Supplementary note: sequential edits to a nanobody modelled against gamma-L-glutamyl-butirosin B gamma-glutamyl cyclotransferase

Target, gamma-L-glutamyl-butirosin B gamma-glutamyl cyclotransferase: MTPVRLPFFVYGTLRPGEVNHDLFLRGRVRCEEPGRLPGALLYDGPGYPYVVEEPHGGPVRGELVTADPGEYDELLTALDELEEYRPRDPRNLYERVAREVVRVADGTAVRAWVYVAAPSVAARLRSRGTLIGSGDWLTRRPAAPPPPPAPRTP
Starting binder, a nanobody numbered sequentially along its chain: QVQLVESGGGLVQAGGSLRLSCAASGFDLFGRRMGWYRQAPGKEREFVAAISWYSGYTYYADSVKGRFTISRDNAKNTVYLQMNSLKPEDTAVYYCAVLPRHVLLRTGLKAYWGQGTQVTVSS

Folding the sequences together gives this model.
């Protein structure tokens, strides 16, 4: 039986125009299309988001990204490394889970990989996190970053 | 108010060892990385090593893999860089940094920087 390959639901720094999109997805994907993840809340990390699962929350907006067939294993590995995900590691910040995502174009449910906040991270975010009420990373209005004193390049 | 305090630099013979420390105060390090960059005279600042604070993932530049080890003490908000088998090419000012996740480590983008500590490796 051929292993099932799933698309990825990306909702943060991997979305089009975001810092990690071209680094990880350019040349590796055959399809990107809008999707919505129900039963989820979006939190600011800050500077990168977390999804926290919440039965009456959502939707969180993002894209369903389908890897080119020859790129799937490398993309999965690269995304797990980006998220610092290891199976069964209690120090994970994210867990990679399969969830139903609603495809915007036709309203159908698509099973996809999602990186959700690990349980300890989710607990922290629920108690003191910064909710992105729109559920949409791209339409947030973050405060201007503080201008750190640039380290001098002599 | 945030602060990074580096220590442990100095002069050492080639083949020797040094241990750098950096204590962070005023940061929420959850979800952040701490690490080290270096800048030799006449060169661009370059990435050396980083550790993700919560997960403990470590990252190393190729030029230091196998010789340098990054570690942390969560209780003291302190990162350490153990530098072994030092070479004259390791001579530089070493800067501690607090870094966001999800940006390229090589760029140091949006990092908070310490003042630096000098490491000099004589041949």
């Amino acid at each position: 039986m051929t292993p099932v390959r799933l698309p990825f639901f990306v909702y943060g720094t991997l979305r089009p125009g975001e810092v990690n999109h071209d680094l990880f997805l350019r040349g590796r994907v055959r399809c990107e299309e809008p999707g919505r993840l129900p039963g989820a809340l979006l939190y600011d990390g800050p500077g990168y988001p977390y999804v926290v699962e919440e039965p009456h929350g959502g939707p969180v907006r993002g894209e369903l990204v389908t890897a080119d067939p020859g790129e799937y294993d490398e993309l999965l590995t690269a995304l797990d490394e980006l998220e610092e995900y290891r199976p069964r590691d209690p120090r994970n910040l994210y867990e990679r889970v399969a969830r139903e995502v609603v495809r915007v174009a036709d309203g159908t449910a698509v099973r996809a990989w999602v990186y959700v906040a690990a349980p300890s991270v989710a607990a922290r975010l629920r108690s003191r996190g910064t909710l992105i009420g729109s559920g949409d990373w791209l339409t947030r209005r973050p405060a201007a970053p503080p201008p750190p004193p640039a380290p001098r390049t002599p | 108010q945030v602060q990074l305090v580096e220590s442990g630099g100095g002069l050492v013979q080639a083949g020797g060892s040094l241990r750098l420390s950096c204590a962070a105060s005023g940061f929420d390090l959850f979800g952040r990385r701490m690490g080290w960059y270096r800048q030799a005279p006449g060169k661009e600042r370059e990435f050396v090593a980083a550790i993700s604070w919560y997960s403990g993932y470590t990252y190393y530049a190729d030029s230091v893999k196998g010789r340098f080890t990054i570690s942390r003490d969560n209780a003291k908000n302190t990162v350490y860089l153990q530098m072994n088998s030092l070479k004259p090419e390791d001579t530089a000012v070493y800067y501690c940094a607090v870094l966001p996740r999800h940006v390229l480590l090589r760029t140091g983008l949006k990092a908070y920087w310490g003042q630096g500590t000098q490491v000099t490796v004589s041949s």
The structures and every verdict on binding below were computed; none was measured in an experiment.

Trial 1 combined three edits, Gly56 to Gln in CDR2 and Arg101 to Met and His102 to Ser in CDR3. The triple variant scored far below the starting design, which remained the running best. Gly56 had made no steady contact with the target. Arg101 had packed on target Tyr48 and Leu93, formed a salt bridge with Glu84 and hydrogen-bonded to the backbone of Leu82 and Glu83. His102 had hydrogen-bonded to Thr13 and Glu83, and its backbone to Asn20. The variant's own placement was too uncertain to read new contacts. Serine is much smaller than histidine and methionine carries no charge, so lost polar contacts may have contributed, but the three edits cannot be separated.

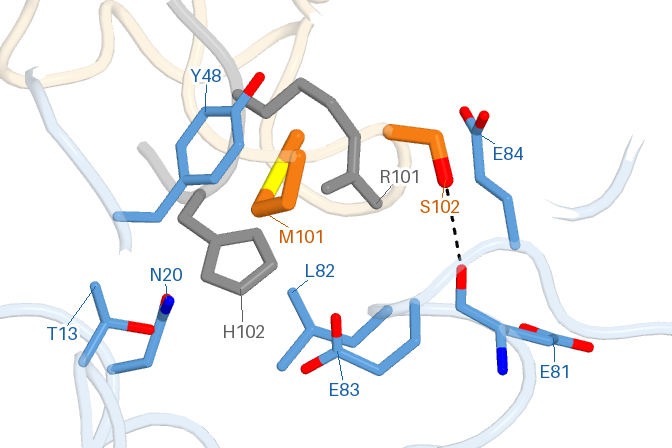
Close-up of Arg101 to Met and His102 to Ser, with the old side chains in gray, the new ones in orange and target residues, including Tyr48, Glu83 and Glu84, in blue. These views use one predicted model apiece and draw its polar contacts as dashes; a bond that most other predictions lack is treated as absent in the text.

Trial 2 tested Ser52 to Lys in CDR2. This was a far poorer predicted binder, and the edit was dropped. Ser52 had hydrogen-bonded to target Glu84, a loop residue. Lysine's positive charge could in principle attract that glutamate, so charge alone does not account for the result. Its much longer side chain may have been hard to fit where a small one had sat, although the model gave no reliable contacts to confirm this.

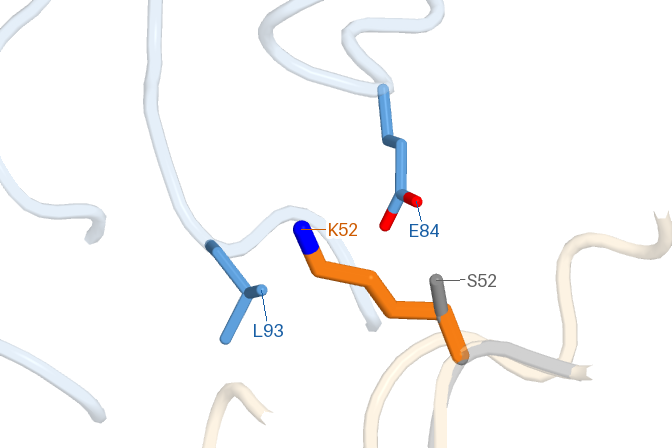
Close-up of Ser52 to Lys, with the variant laid onto the earlier design's pose and target Glu84 and Leu93 drawn.

In trial 3 the edits were Tyr57 to Leu in CDR2, with Ala111 to Leu and Tyr112 to Lys in CDR3. Together they were predicted to be strongly harmful, so the running best stood. Tyr57 had packed on target Glu84 and Arg86 and hydrogen-bonded to Arg86; Tyr112 had packed on Pro146; Ala111 had only grazed Pro148. Two aromatic rings were removed at once, which plausibly weakened the packing. No dependable binding arrangement was obtained for the variant, and the share of each edit is unknown.

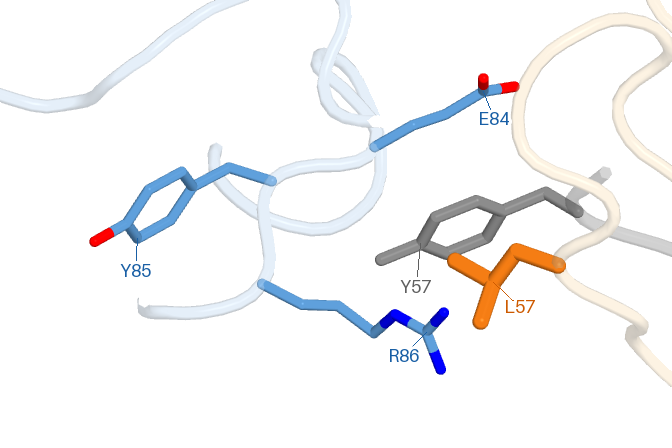
Close-up of Tyr57 to Leu, with target Glu84, Tyr85 and Arg86 drawn.

Trial 4 made a single edit, Tyr54 to Ala in CDR2. It came out behind the running best in the prediction and was not kept. Tyr54 had packed on target Arg91 and Leu93 and hydrogen-bonded to Ser120. Alanine has neither the bulk to cover much of that surface nor a hydroxyl group, a likely reason for the decline, although its own contacts could not be placed with confidence.

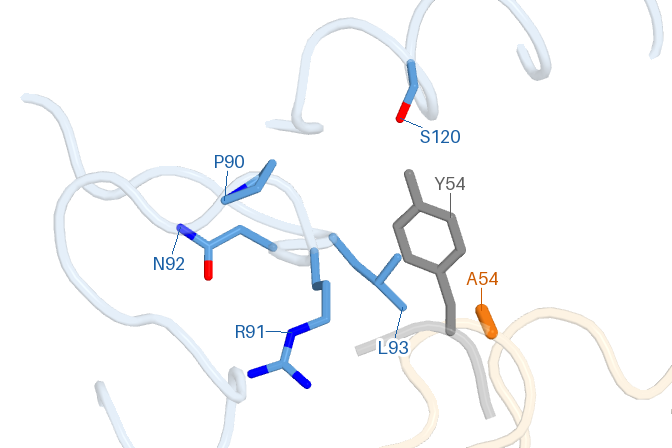
Close-up of Tyr54 to Ala, with target Arg91, Leu93 and Ser120 among the residues drawn.

Trial 5 replaced one small CDR3 residue with a large one, Ala111 to Trp. The modelled interface deteriorated greatly, and alanine was retained. Ala111 had made only a marginal contact with target Pro148, so little was lost with the old side chain itself. The bulk of tryptophan may instead have disturbed the surrounding fit; the uncertain model of the variant leaves this as an inference.

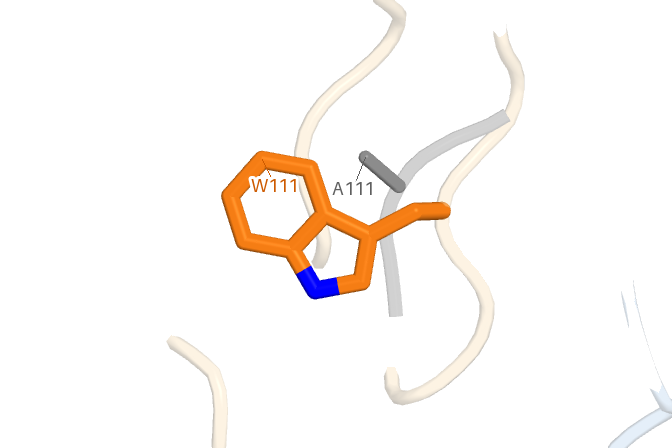
Close-up of Ala111 to Trp, with the variant laid onto the earlier design's pose and no target residue close enough to be drawn.

Trial 6 changed Phe30 to Leu in CDR1. The variant fell far below the running best, and the edit was rejected. Phe30 had packed on target Leu93, Val121 and the side chain of Arg124. Leucine is also hydrophobic but smaller and lacks an aromatic ring, so greasiness alone may not have been enough here. Where the leucine would have settled was not resolved.

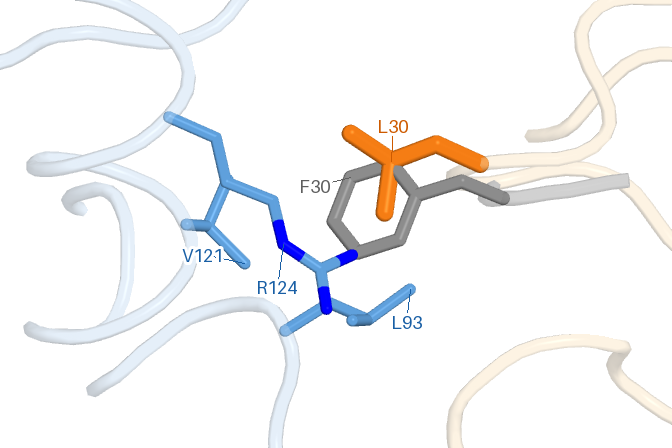
Close-up of Phe30 to Leu, with target Leu93, Val121 and Arg124 drawn.

Trial 7 returned to CDR3 with Arg101 to Leu alone. This was a better predicted binder, and it became the running best. The arginine's salt bridge with target Glu84, its hydrogen bonds to the backbone of Leu82 and Glu83 and its packing on Leu93 were all gone. Leu101 packed on Tyr48 and Glu84, while the backbone of Ser55 gained a hydrogen bond to Arg91. An uncharged, hydrophobic side chain may have suited the surface beside Tyr48 better than a charged one, even at the cost of those polar contacts.

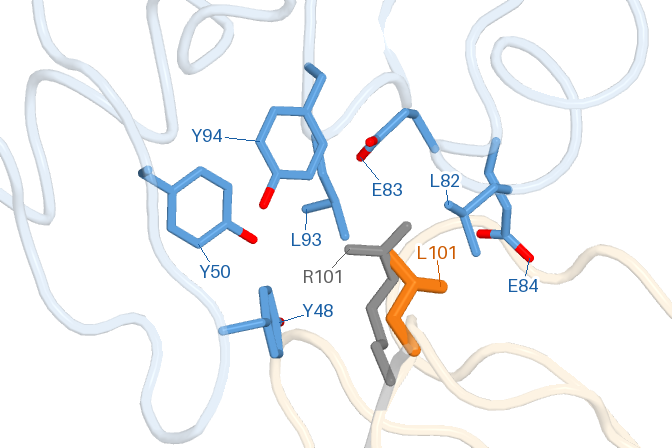
Close-up of Arg101 to Leu, with target Tyr48, Glu84 and Leu93 among the residues drawn.

Trial 8 introduced three tyrosines into that design: Phe27 to Tyr and Arg32 to Tyr in CDR1, and Lys110 to Tyr in CDR3. The set came out ahead in the prediction and was carried forward. Phe27 and Lys110 had made no steady target contact, and Arg32 had only brushed Pro46. Now Tyr27 packed on Pro149 and Pro151, Tyr110 on Pro145 and Pro146, and Tyr32 on Pro46, Pro148 and Pro149, with hydrogen bonds to the backbone of Pro147 and Pro148. The binder also shifted on the target: the backbones of Gly26 and Asp28 bonded to those of Arg152 and Ala150, while Leu101 lost its packing on Glu84 and His102 its hydrogen bond to Thr13. Aromatic rings generally pack well against proline, which fits the gain, but it belongs to the trio and not to any one tyrosine.

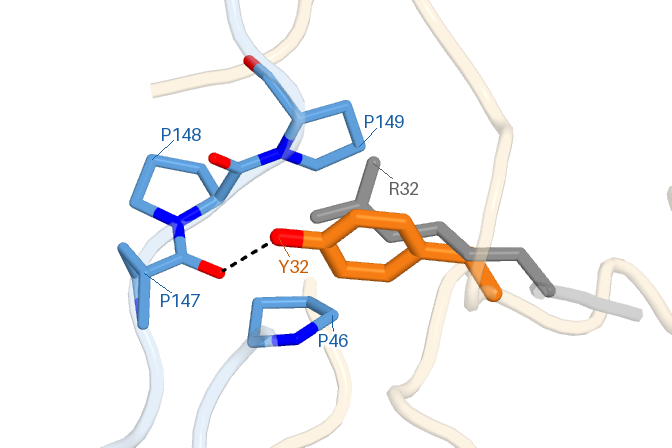
Close-up of Arg32 to Tyr, with target Pro46, Pro147, Pro148 and Pro149 drawn.

Trial 9 tested Tyr57 to Arg by itself. The outcome was essentially level with the running best, and tyrosine was kept. In the shifted pose Tyr57 had packed on target Glu84, Arg86 and Arg91 and hydrogen-bonded to Asp89 and Asn92. Arg57 still packed on Glu84 and Arg86 but placed a positive charge near that of Arg86. Attraction to Glu84 may have offset this repulsion and the lost hydrogen bonds.

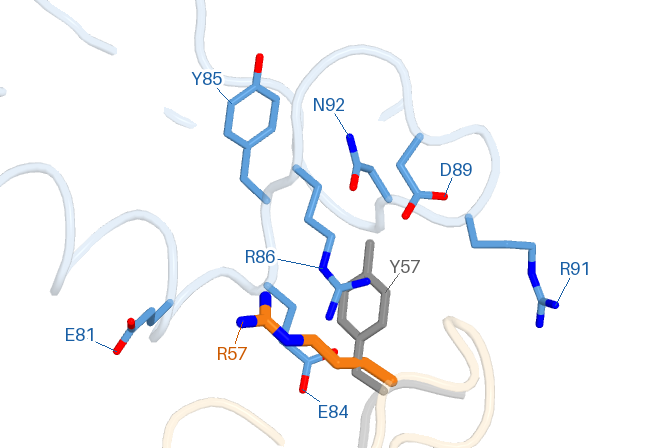
Close-up of Tyr57 to Arg, with target Glu84, Arg86, Asp89 and Asn92 among the residues drawn.

Trial 10 exchanged one hydrophobic CDR3 residue for another, Leu104 to Phe. The edit was predicted to be harmless but brought no gain, so it was not adopted. Leu104 had packed on target Leu23 and Phe24; Phe104 kept only the contact with Leu23. The shared hydrophobic character of the two side chains probably explains the near-equal result.

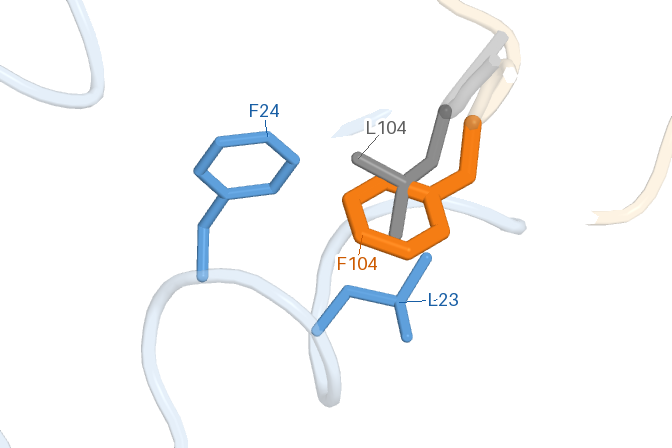
Close-up of Leu104 to Phe, with target Leu23 and Phe24 drawn.

Trial 11 placed a larger side chain in CDR1, Gly26 to Thr. It scored neither clearly above nor clearly below the running best, and glycine stayed. The backbone hydrogen bond between residue 26 and target Arg152 was present with either residue, which may explain the tolerance because it does not depend on the side chain. Nearby, Tyr27 lost its packing on Pro151 and Tyr32 on Pro148, while Leu101 regained packing on Glu84.

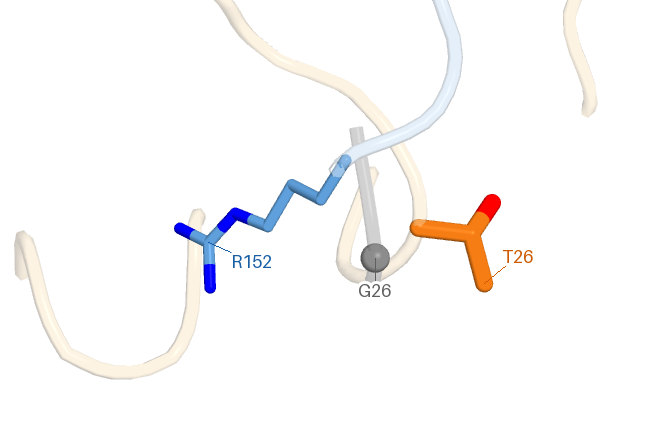
Close-up of Gly26 to Thr, with target Arg152 drawn.

Trial 12 joined Tyr57 to Asn and Tyr59 to Leu in CDR2 with Leu101 to Val in CDR3. The combination was a poorer predicted binder, and none of it was kept. Asn57 hydrogen-bonded to target Arg86 but lost the packing on Glu84, Arg86 and Arg91. Leu59 made no steady contact, whereas Tyr59 had packed on and hydrogen-bonded to Glu84. Val101 retained the contacts with Tyr48 and Leu93, and His102 added packing on Glu83. The main visible losses were thus in CDR2, where leucine cannot replace a tyrosine's hydrogen bond, though the edits were never separated.

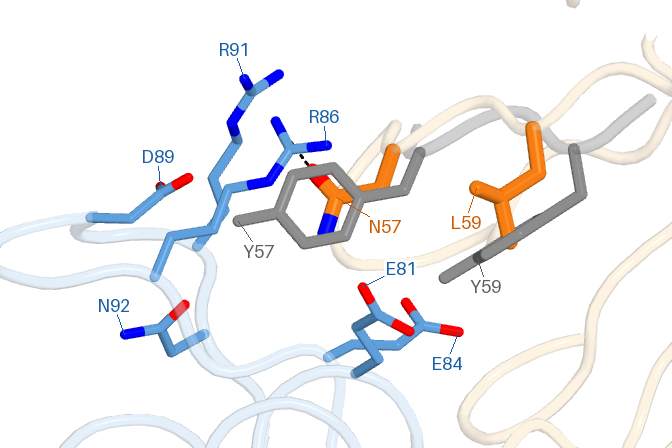
Close-up of Tyr57 to Asn and Tyr59 to Leu, with target Glu84, Arg86 and Arg91 among the residues drawn.

Trial 13 substituted His102 to Tyr in CDR3. The modelled interface deteriorated, and histidine was retained. The backbone hydrogen bond to target Asn20 survived, as did packing on Tyr48. Packing on Leu82 and Tyr94 and the hydrogen bond to Glu83 disappeared, and Tyr32 no longer packed on Pro148. The larger tyrosine may simply have fitted this site less well than histidine.

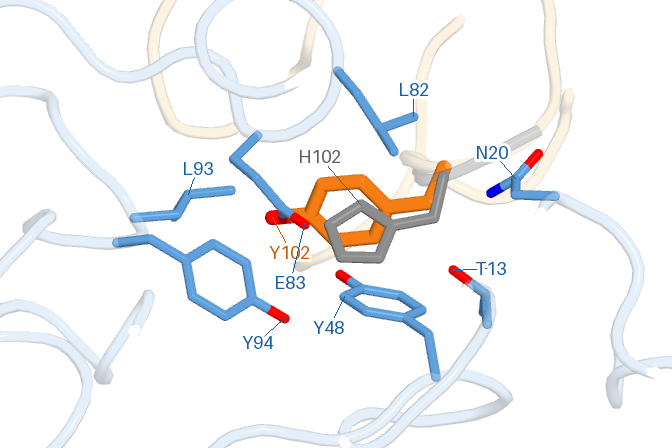
Close-up of His102 to Tyr, with target Asn20, Tyr48, Leu82 and Glu83 among the residues drawn.

Trial 14 revisited CDR2 with Tyr54 to Ile. The edit was predicted to be helpful and entered the running best. Tyr54's packing on target Arg91 and its hydrogen bond to Ser120 were lost, but Ile54 still packed on Leu93, and the backbone of Ser55 gained a hydrogen bond to Arg86. A compact hydrophobic side chain seems to suit Leu93; isoleucine also offers more bulk than the alanine of trial 4.

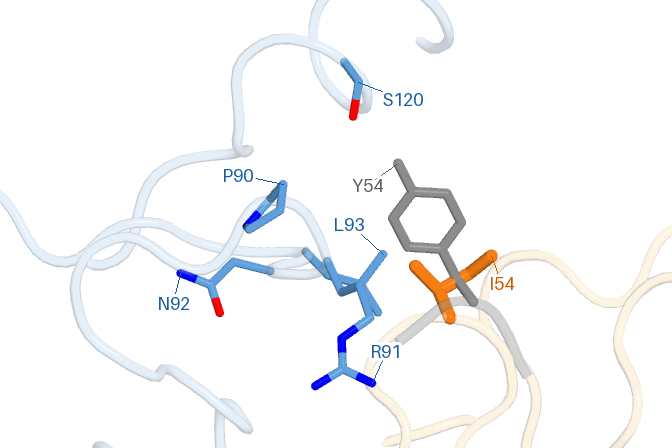
Close-up of Tyr54 to Ile, with target Arg91, Leu93 and Ser120 among the residues drawn.

Trial 15 brought together Gly26 to Trp, Tyr59 to Gln and Leu101 to Asn. The result was far behind the running best, and all three were discarded. Trp26 preserved the backbone hydrogen bond with target Arg152, but Tyr27 and Asn77 lost hydrogen bonds to that residue and Tyr27 lost packing on Pro151. Gln59 no longer reached Glu84, and Asn101 packed on Tyr48 but not Leu93. A polar asparagine is a weak partner for a hydrophobic leucine, one plausible factor among several that cannot be untangled.

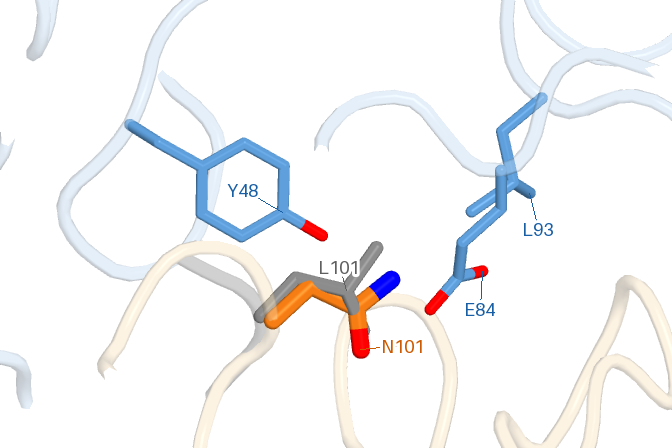
Close-up of Leu101 to Asn, with target Tyr48, Glu84 and Leu93 drawn.

Trial 16 altered a CDR3 residue away from the target, Arg106 to Pro. It proved a poorer predicted binder, and arginine was kept. Neither residue made a steady target contact, so the direct contacts do not explain the decline. Elsewhere, Leu101 lost its packing on Leu93 and Ser55 its backbone hydrogen bond to Arg86, while Tyr57 gained a hydrogen bond to Arg86. Proline restricts the backbone and may have altered the loop's shape.

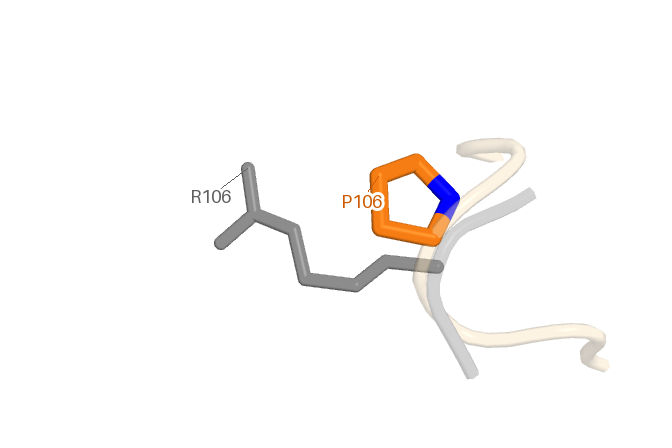
Close-up of Arg106 to Pro, with no target residue close enough to be drawn.

Trial 17 united Asp28 to Glu in CDR1, Tyr57 to Arg in CDR2 and Leu101 to Ile in CDR3. The trio scored below the running best and was set aside. Glu28 kept the salt bridge with target Arg124 and the backbone bond with Ala150, and added a salt bridge to and packing on Arg152. Arg57 packed on Glu84 and Arg86 and hydrogen-bonded to the backbone of Glu84, again with its charge near Arg86. Ile101 lost contact with Leu93, and Ser55 lost its backbone bond to Arg86. Those losses may have outweighed the gains at position 28, but no single edit can be blamed.

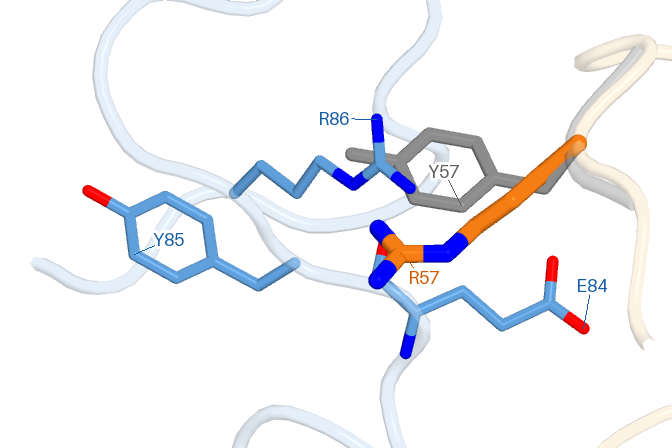
Close-up of Tyr57 to Arg, with the old binder laid onto the new pose and target Glu84, Tyr85 and Arg86 drawn.

The overall best was therefore the design from trial 14, carrying Tyr27, Tyr32, Ile54, Leu101 and Tyr110, and it was predicted to be a far better binder than the start. Final binder: QVQLVESGGGLVQAGGSLRLSCAASGYDLFGYRMGWYRQAPGKEREFVAAISWISGYTYYADSVKGRFTISRDNAKNTVYLQMNSLKPEDTAVYYCAVLPLHVLLRTGLYAYWGQGTQVTVSS

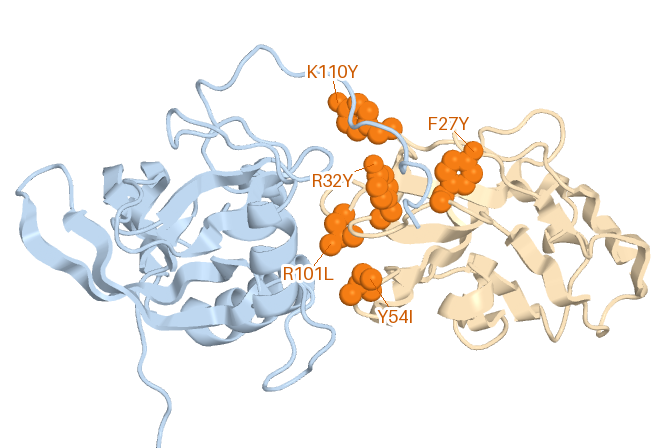
The whole final complex, with the target in pale blue, the binder in pale orange and the side chains that differ from the start as orange spheres.

For this target, the predictions favored aromatic side chains facing the proline-rich segment from Pro145 to Pro151. Tyr27, Tyr32 and Tyr110 all packed there in the final model, but they were tested only as a group. Around Leu93, they favored Phe30 over leucine, and at position 54 isoleucine over tyrosine, with alanine poorer than tyrosine. At position 101, leucine was favored over arginine; valine, isoleucine, methionine and asparagine appeared only in losing combinations, so their individual effects remain open.

Near Glu83 and Glu84, the predictions favored keeping His102 rather than tyrosine, and a small polar Ser52 rather than lysine. Tyr59 is a reasonable residue to keep for its hydrogen bond to Glu84, though its replacements were never tried alone. Position 57 accepted arginine on its own without clear gain or loss, while leucine and asparagine there were tried only in losing sets. Asp28, with its salt bridge to Arg124, was also never tested in isolation.

Positions 26 and 104 tolerated threonine and phenylalanine, respectively. What the predictions disfavored was a bulky tryptophan at position 111, proline at position 106 even though it lies away from the target, and the loss of hydrophobic bulk at positions 30 and 54.